The starting design was a 123-residue nanobody directed at guanylate kinase from Hamiltosporidium. Residues are numbered sequentially along each chain, without an antibody numbering scheme.

Target sequence: MYVVISGPSGSGKSSVIKLLMANNTNIKFSISYTTRQKRCEEKENIDYHFVSKETFLEMVKQKRFVEYTLYNDNYYGTPFCEEHENEIIIFDLDRNGVKSLMNSGVKCLFIYIHCDVENLKERLYKRLGNSISQENLNDIEKRISRIEKDLEVFRKEDYDLVVENSDLYQTYKTVEEFILNK

Starting nanobody: QVQLVESGGGLAKPGGSLRLSCVATGTISDGSRRGWYRQAPGKDRELVAEISTFGRTNYADSVKGRFTISRDDAKNAVYLQMSDLKSEDTAVYYCNIIEFTYPGSRFRREDYWGQGTRVTVSS

This is the structural model for those sequences.
């Protein structure tokens, strides 16, 4: 079964996904492909599937990616995964990846981790504490702008579950119960 | 750099008890699974017990009711209390910690293994 977990930056979706995997042996994630050169501290098939640009573009031609992007002259792609018996494959996709998977006809659950924008803004500024710099302010304003843009295009009806993340453990439990009862 | 240090193995008589300990050096993320595996001579490594972040346990059928796994996150530790030991429990026991992280915009799984501690059960 495919499960897509979406949400704005800072919503806590990565923490929810980590807990789902740490508490359920049948919940896995897709390892991404990249054309970037492997760094010495990275491991093949753990950090990425490292491939040539030629191989990556052939995979694009074969429609093997749920989504892909070009960043700093290197490709990054999230592959479709063959479903094994009783496995749950989690994807963390942006809105374009969600739409792509919705239109593909693959059976999937779509879950959105919602966060109150004002509470999120407060958390972001609070992380600065007393260390306010123009660079840090610019970074936060960029994140807020992206979050507001995501919320403008967010449509609750596109998702099978929408959860407000005010308490990580409760959010995790709600998502887990929803996934495992399907 | 995470390293696992196992202790508590040794020689036991049938019906006896041992307590295995495993302590991790370094920092482990909030989301981890911890476990004990064993490998008898000439056999494949098998799961003995595992424990999730929130305390869910899973045991091999051969050890249910005899072995108890526990964890102490403050000490970065996982323990295996072994009771009613049998000769078929003779093996090298390996500690395992699986850490889930999110570096950049991707998910990552890292498996850490101890070097093993020998358990011998003989009459």
């Amino acid at each position: 079964m495919y499960v897509v977990i979406s949400g704005p930056s800072g919503s806590g979706k990565s923490s929810v996904i980590k807990l789902l995997m740490a508490n359920n042996t049948n919940i896995k994630f897709s390892i991404s492909y990249t054309t970037r050169q492997k760094r010495c501290e990275e491991k093949e098939n753990i950090d990425y599937h490292f491939v040539s640009k030629e191989t990556f573009l052939e995979m694009v031609k074969q429609k093997r990616f749920v989504e892909y992007t070009l960043y700093n002259d290197n490709y990054y792609g999230t592959p479709f995964c063959e479903e094994h018996e009783n496995e749950i494959i989690i994807f963390d996709l942006d809105r374009n990846g969600v739409k792509s998977l919705m239109n593909s006809g693959v059976k999937c659950l779509f879950i959105y981790i919602h966060c109150d924008v004002e509470n999120l803004k407060e958390r972001l500024y609070k992380r600065l504490g007393n260390s306010i710099s123009q660079e840090n302010l610019n970074d936060i304003e960029k994140r807020i702008s992206r979050i507001e843009k995501d919320l403008e295009v967010f449509r609750k009806e596109d998702y099978d579950l929408v959860v407000e993340n005010s308490d990580l453990y409760q959010t995790y439990k709600t998502v887990e119960e929803f996934i495992l009862n399907k | 750099q995470v390293q696992l240090v196992e202790s508590g193995g040794g020689l036991a008589k049938p019906g006896g008890s041992l307590r295995l300990s495993c302590v991790a050096t370094g920092t482990i993320s909030d989301g981890s699974r911890r476990g004990w595996y064993r490998q008898a001579p000439g056999k494949d490594r098998e799961l003995v017990a595992e424990i999730s972040t929130f305390g869910r346990t899973n045991y091999a059928d051969s050890v249910k009711g005899r072995f108890t796994i526990s964890r102490d996150d403050a000490k970065n530790a996982v323990y295996l209390q072994m009771s009613d030991l049998k000769s078929e429990d003779t093996a090298v026991y390996y500690c395992n910690i699986i850490e889930f992280t999110y570096p950049g915009s991707r998910f990552r799984r890292e498996d850490y293994w101890g070097q093993g501690t020998r358990v011998t059960v003989s009459s």

The nanobody sat across a helical surface and its neighbouring loops. Its CDR1 and CDR2 gathered around the target's Met21, Ala22 and Asn23, with CDR2 also reaching the helix bearing Tyr169 and Glu176. CDR3 laid aromatic side chains along the target's stretch from Ser14 to Ala22 and formed salt bridges with the loop carrying Glu42, Lys43 and Asp47.

All structures here came from modelling, and all effects on binding were predicted from those models rather than measured. Each step altered the baseline, meaning the best design up to that point, and was judged against it.

## Step 1: p.Phe107Pro

Where p.Phe107Pro was made in CDR3, the nanobody's predicted affinity fell sharply. The phenylalanine had rested against the target's Ser14, Ile17, Met21, Phe29 and Asp92, a patch with a hydrophobic centre. Proline offers less surface and restricts the backbone, which this design may not have accommodated. The variant could not be placed reliably, and the starting design remained the baseline.

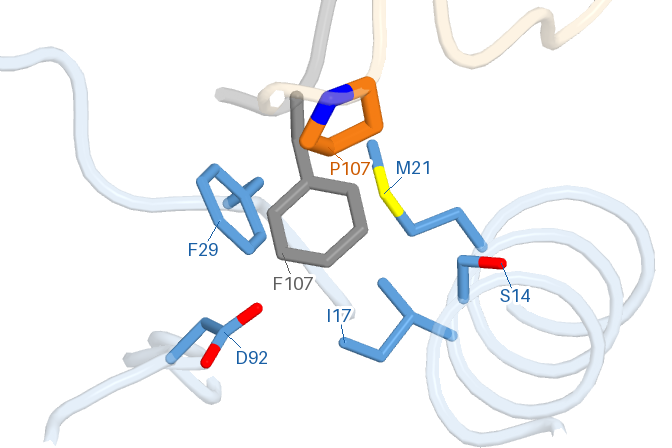
The p.Phe107Pro swap beside target Ile17, Met21 and Phe29, with the old side chain in gray, the new one in orange and target residues in blue. Dashes in these pictures mark polar contacts in a single prediction; the text goes by what most predictions agree on, which may be fewer bonds.

## Step 2: p.Phe107Tyr

After p.Phe107Tyr, the nanobody was predicted to hold the target more loosely than the baseline did. Tyrosine kept the ring but added a hydroxyl, which may have been hard to fit or hydrate near the target's Ile17, Met21 and Phe29. No dependable binding arrangement emerged to confirm this, and the swap was dropped.

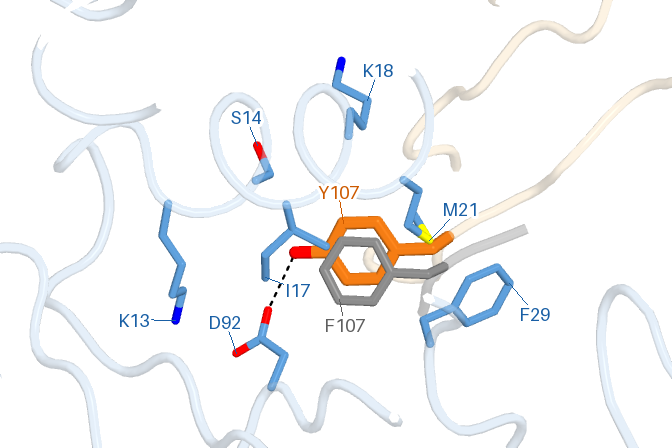
The p.Phe107Tyr swap with target Ser14, Ile17, Met21, Phe29 and Asp92.

## Step 3: p.Thr101Val and p.Arg108Gly

Together, p.Thr101Val and p.Arg108Gly in CDR3 greatly reduced predicted binding. Thr101 had only grazed the target's Lys18, whereas Arg108 had lain against Ile46 and formed a salt bridge with Asp47. Glycine removes that charge and loosens the backbone, making it the likelier cause, although neither swap was tested alone. The variant's placement was uncertain, and both were discarded.

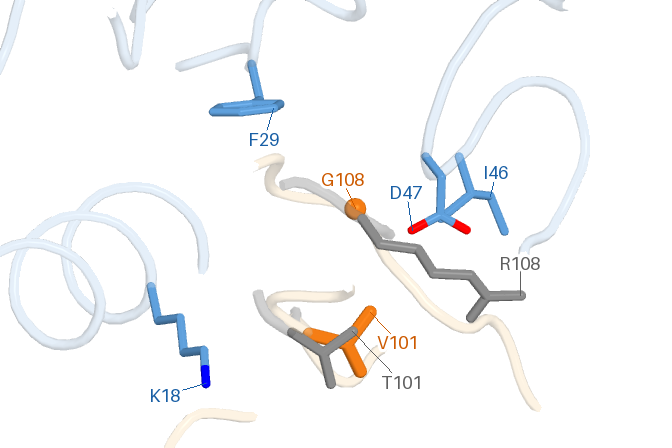
The p.Thr101Val and p.Arg108Gly swaps with target Lys18, Ile46 and Asp47.

## Step 4: p.Glu50Asn and p.Glu110Gln

Once p.Glu50Asn in CDR2 and p.Glu110Gln in CDR3 were made, the modelled interaction was severely undermined. Glu50 had made marginal contact with the target's Thr25, and Glu110 had paired with Lys43. A neutral amide can hydrogen-bond but cannot form a salt bridge, which may explain part of the loss. With no secure model, the contributions could not be separated, and neither swap was kept.

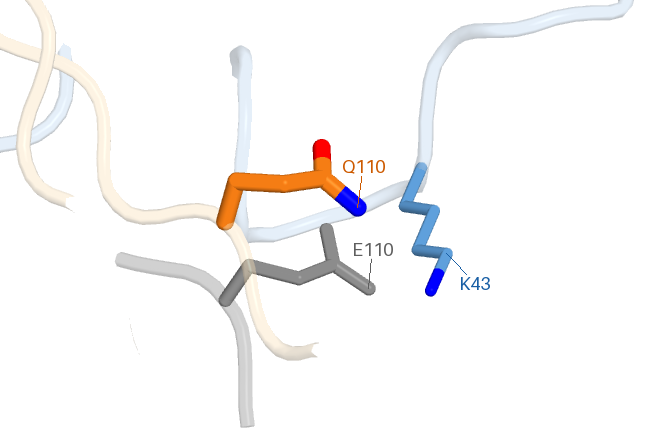
The p.Glu110Gln swap beside target Lys43.

## Step 5: p.Ser32Gly

The p.Ser32Gly variant was predicted to underperform the baseline by a wide margin. This CDR1 serine had merely brushed the target's Ala22, so its contacts did not explain the result. Glycine may have made the loop too flexible, but the variant had no trustworthy fit to inspect. Serine stayed.

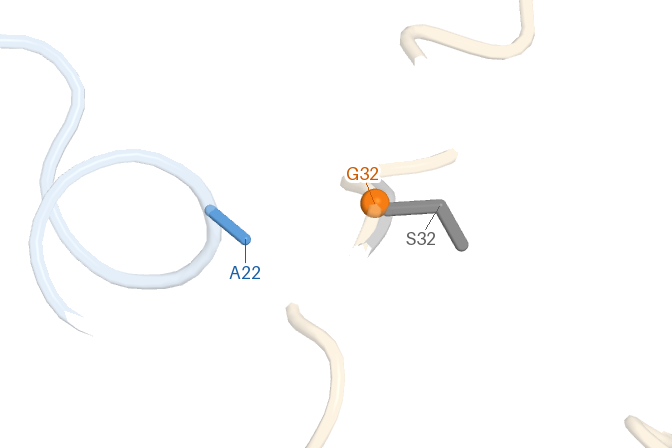
The p.Ser32Gly swap near target Ala22, with the variant overlaid on the earlier design's pose.

## Step 6: p.Phe54Glu

Where p.Phe54Glu was made in CDR2, predicted affinity climbed steeply. Phenylalanine had leaned on the target's Leu19, Tyr169 and Tyr172. Glutamate gave up that packing, kept the backbone hydrogen bond to Asn23, settled against that residue and gained a hydrogen bond to Tyr169.

A carboxylate is a good partner for a tyrosine hydroxyl, and the target's nearby Lys173 may have offset repulsion from its Glu176. The site apparently suited a polar group better than its aromatic residues suggested. This variant became the baseline.

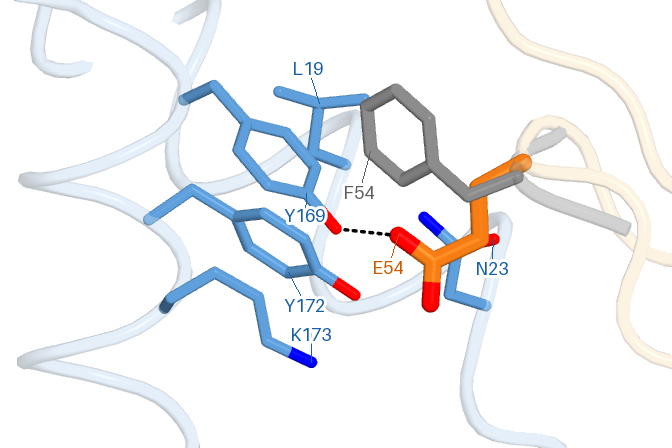
The p.Phe54Glu swap with target Leu19, Asn23, Tyr169, Tyr172 and Lys173.

## Step 7: p.Gly31Ile and p.Phe107Pro

After p.Gly31Ile in CDR1 and p.Phe107Pro in CDR3, the nanobody was expected to hold on far more loosely than the baseline. Gly31 had scarcely reached the target's Ala22, while Phe107 had covered the patch around Ile17, Met21 and Phe29 and now also met Lys18. The loss resembled step 1, suggesting that isoleucine did not compensate for the missing ring in this setting. The complex was poorly defined, and the pair was set aside.

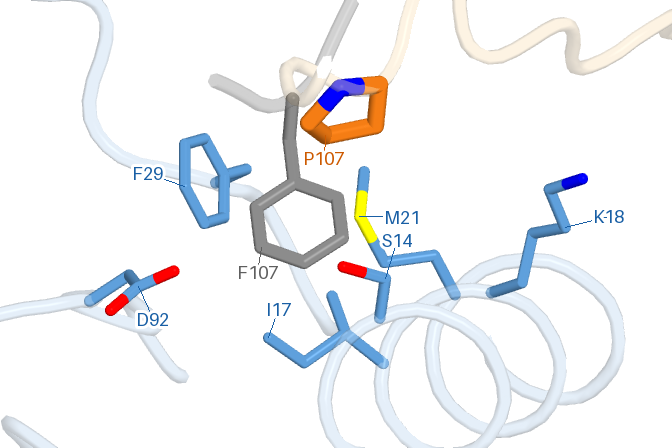
The p.Phe107Pro swap with target Ile17, Lys18, Met21 and Phe29.

## Step 8: p.Phe100Leu

The effect of p.Phe100Leu in CDR3 was a large reduction in predicted binding. Phe100 had lain over the target's Met21 and Ala22. Leucine is also hydrophobic, but it is smaller and branched, and probably could not replace the broad face of the ring. The modelling found no convincing placement, and phenylalanine was retained.

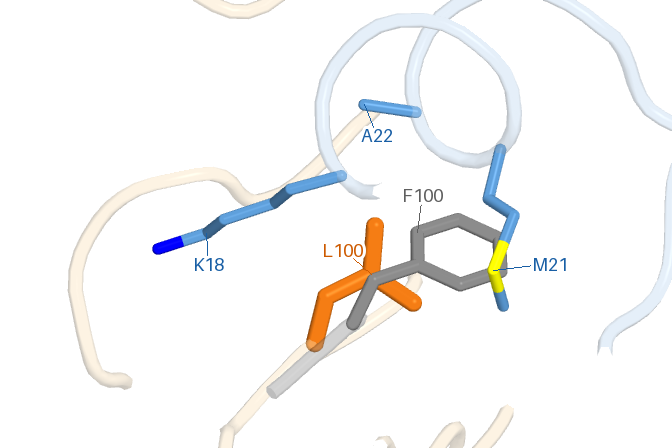
The p.Phe100Leu swap with target Lys18, Met21 and Ala22.

## Step 9: p.Ser52Leu and p.Phe107Met

Once p.Ser52Leu in CDR2 and p.Phe107Met in CDR3 were made, the computed interaction was greatly weakened. Ser52 had hydrogen-bonded to the target's Asn23, which the bulkier leucine side chain cannot do. Methionine put a flexible chain where a rigid ring had met Ile17, Met21 and Phe29. Either could have contributed, and the unsettled model did not distinguish them. The baseline stood.

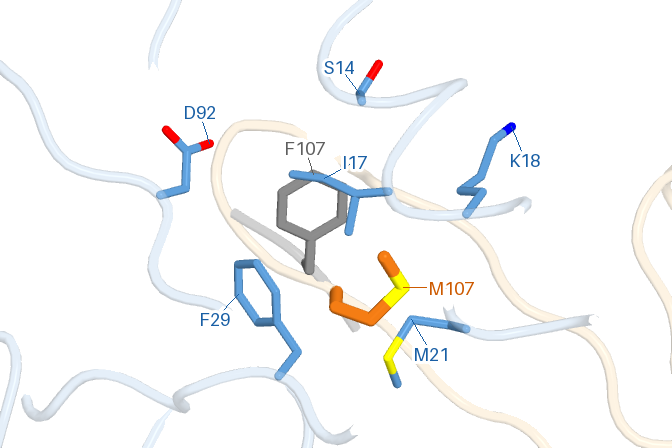
The p.Phe107Met swap with target Ile17, Met21, Phe29 and Asp92.

## Step 10: p.Glu110Phe

The p.Glu110Phe variant fell far short of the baseline in predicted binding. Glutamate had both rested against the target's Lys43 and balanced its charge. Phenylalanine could offer surface but no negative charge, and the variant lacked a reliable position on the target. Taken with step 4, this suggested that the salt bridge mattered. Glu110 stayed.

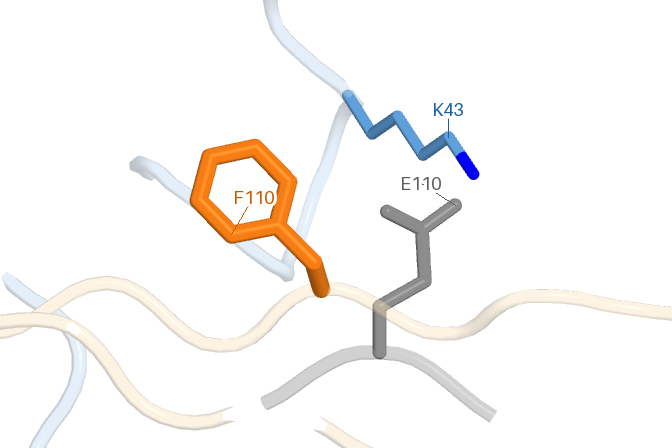
The p.Glu110Phe swap beside target Lys43.

## Step 11: p.Phe100Met

Where p.Phe100Met was made, predicted affinity dropped steeply. Methionine, like leucine before it, offered a nonpolar replacement for the ring over the target's Met21 and Ala22, and again no firm arrangement emerged. The two results implied that shape mattered here as well as hydrophobicity. The swap was not kept.

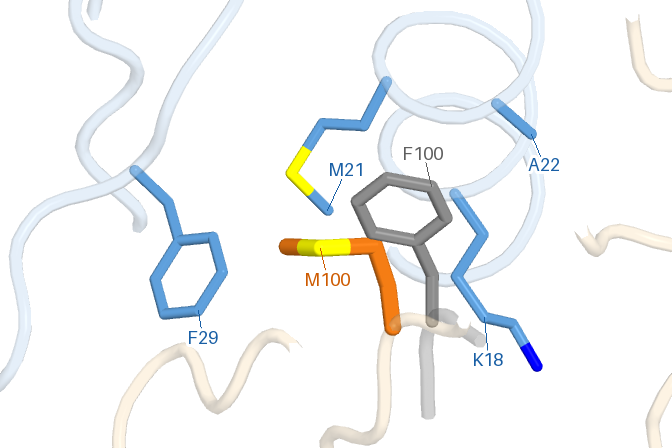
The p.Phe100Met swap near target Met21 and Ala22, with the variant overlaid on the earlier design's pose.

## Step 12: p.Ser52Ala

After p.Ser52Ala, the modelled nanobody held the target more loosely than the baseline did. Alanine still touched the target's Asn23 but lost the hydrogen bond to it. Because the swap removed only a hydroxyl, it gave fairly direct evidence that this bond was useful. Serine was retained.

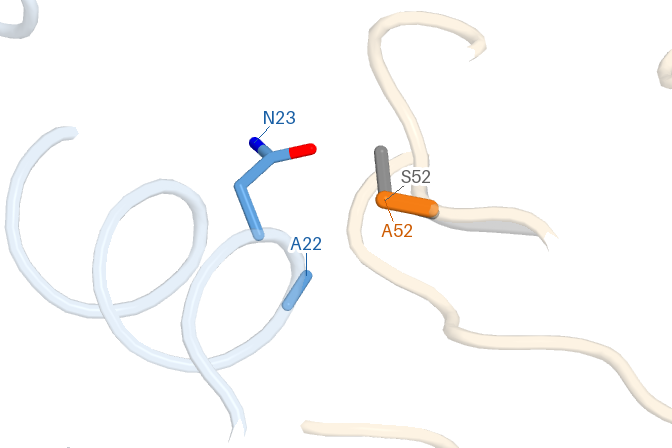
The p.Ser52Ala swap with target Ala22 and Asn23.

## Step 13: p.Arg56Leu and p.Arg106Thr

Combining p.Arg56Leu in CDR2 with p.Arg106Thr in CDR3 greatly reduced predicted binding. Arg56 had hydrogen-bonded to the target's Asn23 backbone, Asn24 and Tyr172, and had paired with Glu176 despite lying near Lys173. Arg106 had formed salt bridges with Glu42 and Asp47 and a hydrogen bond with Tyr48. Neither replacement has arginine's reach or charge, so either polar network may have suffered. The variant's orientation was unresolved, and both arginines stayed.

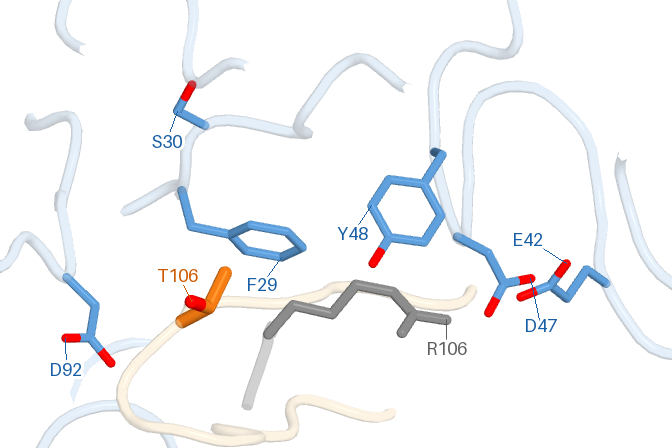
The p.Arg106Thr swap near target Glu42, Asp47 and Tyr48, with the variant overlaid on the earlier design's pose.

## Step 14: p.Asp30Asn and p.Arg33Tyr

Once p.Asp30Asn and p.Arg33Tyr were made in CDR1, the predicted interaction was badly undermined. Asp30 had made no lasting contact with the target. Arg33 had hydrogen-bonded to the backbone of Met21 and lain along Ala22 and Thr25, an arrangement that a stiff tyrosine might not reproduce. An effect of Asp30 on loop shape could not be excluded, since the swaps came together and gave no dependable model. Neither was kept.

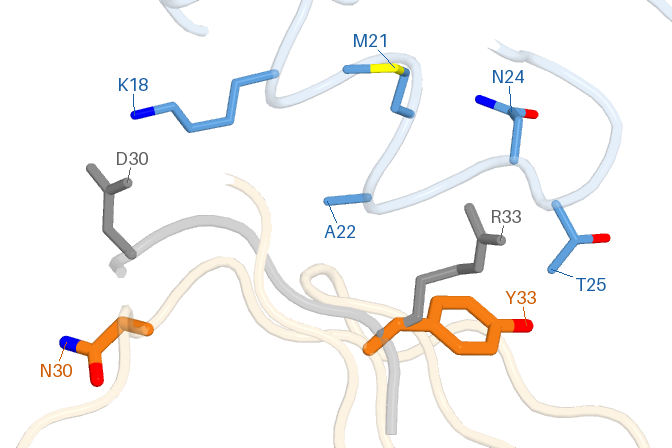
The p.Asp30Asn and p.Arg33Tyr swaps with target Met21, Ala22, Asn24 and Thr25.

## Step 15: p.Thr53Leu

The p.Thr53Leu variant was predicted to outperform the baseline. This CDR2 position had used its backbone to hydrogen-bond with the target's Ala22 and Asn23. Leucine preserved those bonds and added side-chain contact with Ala22. The extra nonpolar contact plausibly accounted for the gain, even though the nanobody's Arg106 lost its hydrogen bond to the target's Tyr48. The variant, carrying Leu53 and Glu54, became the baseline.

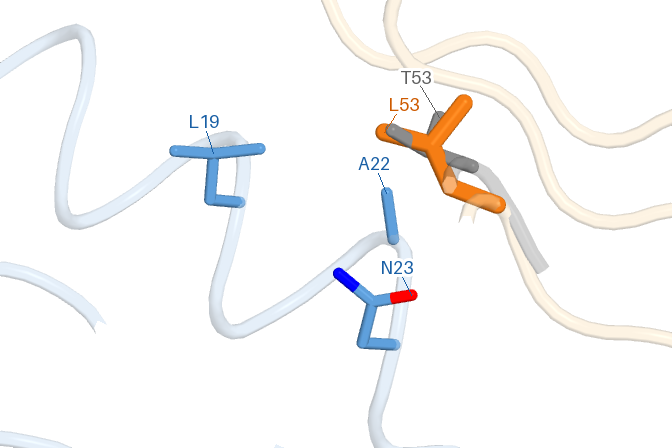
The p.Thr53Leu swap with target Leu19, Ala22 and Asn23.

## Step 16: p.Gly31Arg and p.Arg109Glu

Where p.Gly31Arg in CDR1 and p.Arg109Glu in CDR3 were made, predicted affinity fell heavily. Gly31 had lain just within reach of the target's Lys18 and Ala22, so arginine may have brought like charges together. Arg109 had rested on the target's Phe29, and glutamate is shorter and less suited to an aromatic face. Both explanations remained tentative without a well-defined complex, and the pair was discarded.

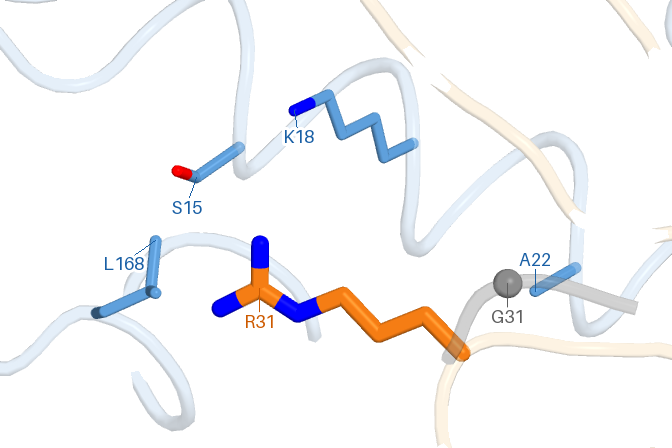
The p.Gly31Arg swap with target Ser15, Lys18, Ala22 and Leu168.

## Step 17: p.Leu53Pro and p.Phe100Leu

After p.Leu53Pro and p.Phe100Leu, the nanobody was predicted to hold on much more loosely than the baseline. Proline lacks a backbone NH and could have disturbed the bonds from position 53 to the target's Ala22 and Asn23. However, removing the ring at position 100 had already been very costly in step 8, so proline's share was unknown. No credible placement was found, and the baseline was unchanged.

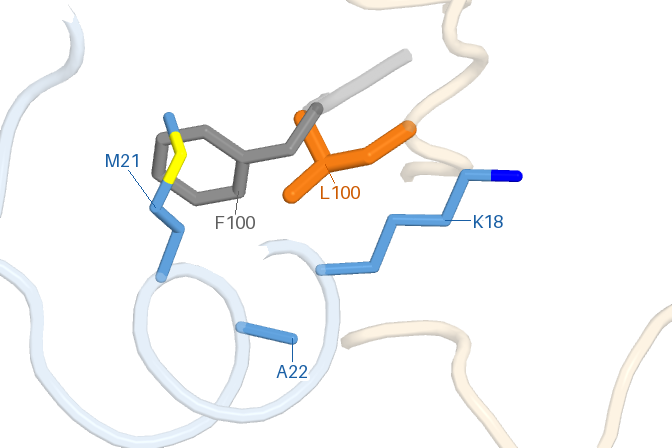
The p.Phe100Leu swap beside target Lys18, Met21 and Ala22.

## Step 18: p.Gly31Ile and p.Phe107Pro

This time, p.Gly31Ile and p.Phe107Pro boosted predicted binding. Ile31 lay against the target's Lys18, which glycine had only skimmed. Pro107 kept contact with Ile17 and Phe29 but relinquished Ser14, Met21 and Asp92. Elsewhere, the nanobody's Tyr102 gained contact with Ile17 and Lys18, Arg106 recovered its bond to Tyr48 while losing its salt bridge with Glu42, and Arg108 no longer sat close to the like charge of Lys43.

The shifts suggested that CDR3 had resettled around the smaller residue, although neither swap could be credited alone. The only sequence difference from step 7 was Leu53, which may have steadied the complex enough to permit this, but the contacts did not explain the reversal. Both swaps were kept.

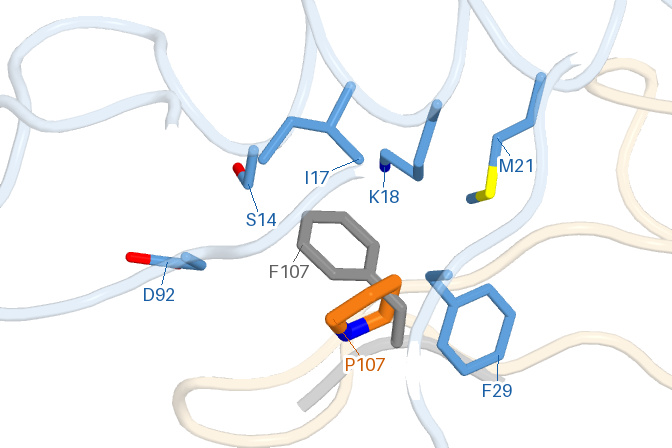
The p.Phe107Pro swap with target Ser14, Ile17, Lys18, Met21 and Phe29.

## The resulting design

The best design overall carried p.Gly31Ile, p.Thr53Leu, p.Phe54Glu and p.Phe107Pro. It was predicted to bind far better than the starting nanobody, with a confidently modelled interface in which Glu54 also formed a salt bridge with the target's Lys173.

Final nanobody: QVQLVESGGGLAKPGGSLRLSCVATGTISDISRRGWYRQAPGKDRELVAEISLEGRTNYADSVKGRFTISRDDAKNAVYLQMSDLKSEDTAVYYCNIIEFTYPGSRPRREDYWGQGTRVTVSS

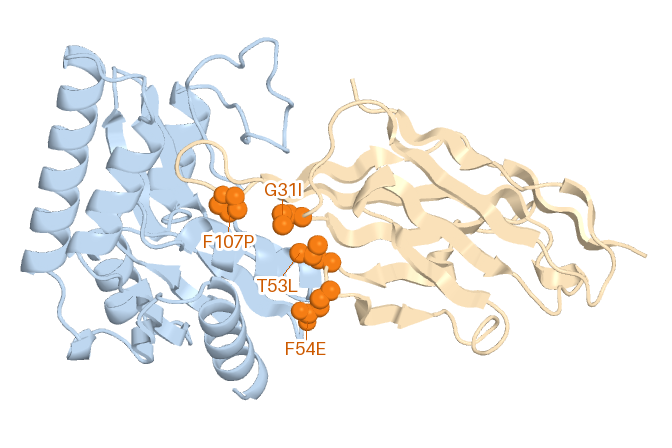
The whole final complex, with the target in pale blue, the nanobody in pale orange and side chains that differ from the start as orange spheres.

## What this target wants from a binder

Around the target's Ala22 and Asn23, the predictions favored a small hydrogen-bonding residue at binder position 52, leucine with intact backbone bonds at 53, and glutamate at 54 facing Tyr169 and Lys173. Over Met21 and Ala22, they favored phenylalanine at 100 above either aliphatic substitute.

Charge pairing appeared to support the flanks, with binder Glu110 meeting Lys43, Arg106 and Arg108 meeting Asp47, and Arg56 meeting Glu176. These arginines, along with Arg33 and Arg109, seemed worth preserving, although they were only changed in paired swaps.

The target's Ile17 and Phe29 suited a nonpolar partner at binder position 107. Phenylalanine was preferred in the earlier designs, and proline was favored only alongside both Ile31 and Leu53. The predictions argued against removing the hydroxyl at 52, the ring at 100 or the charge at 110, against glycine at 32, and against assuming that a swap will behave the same way on every baseline.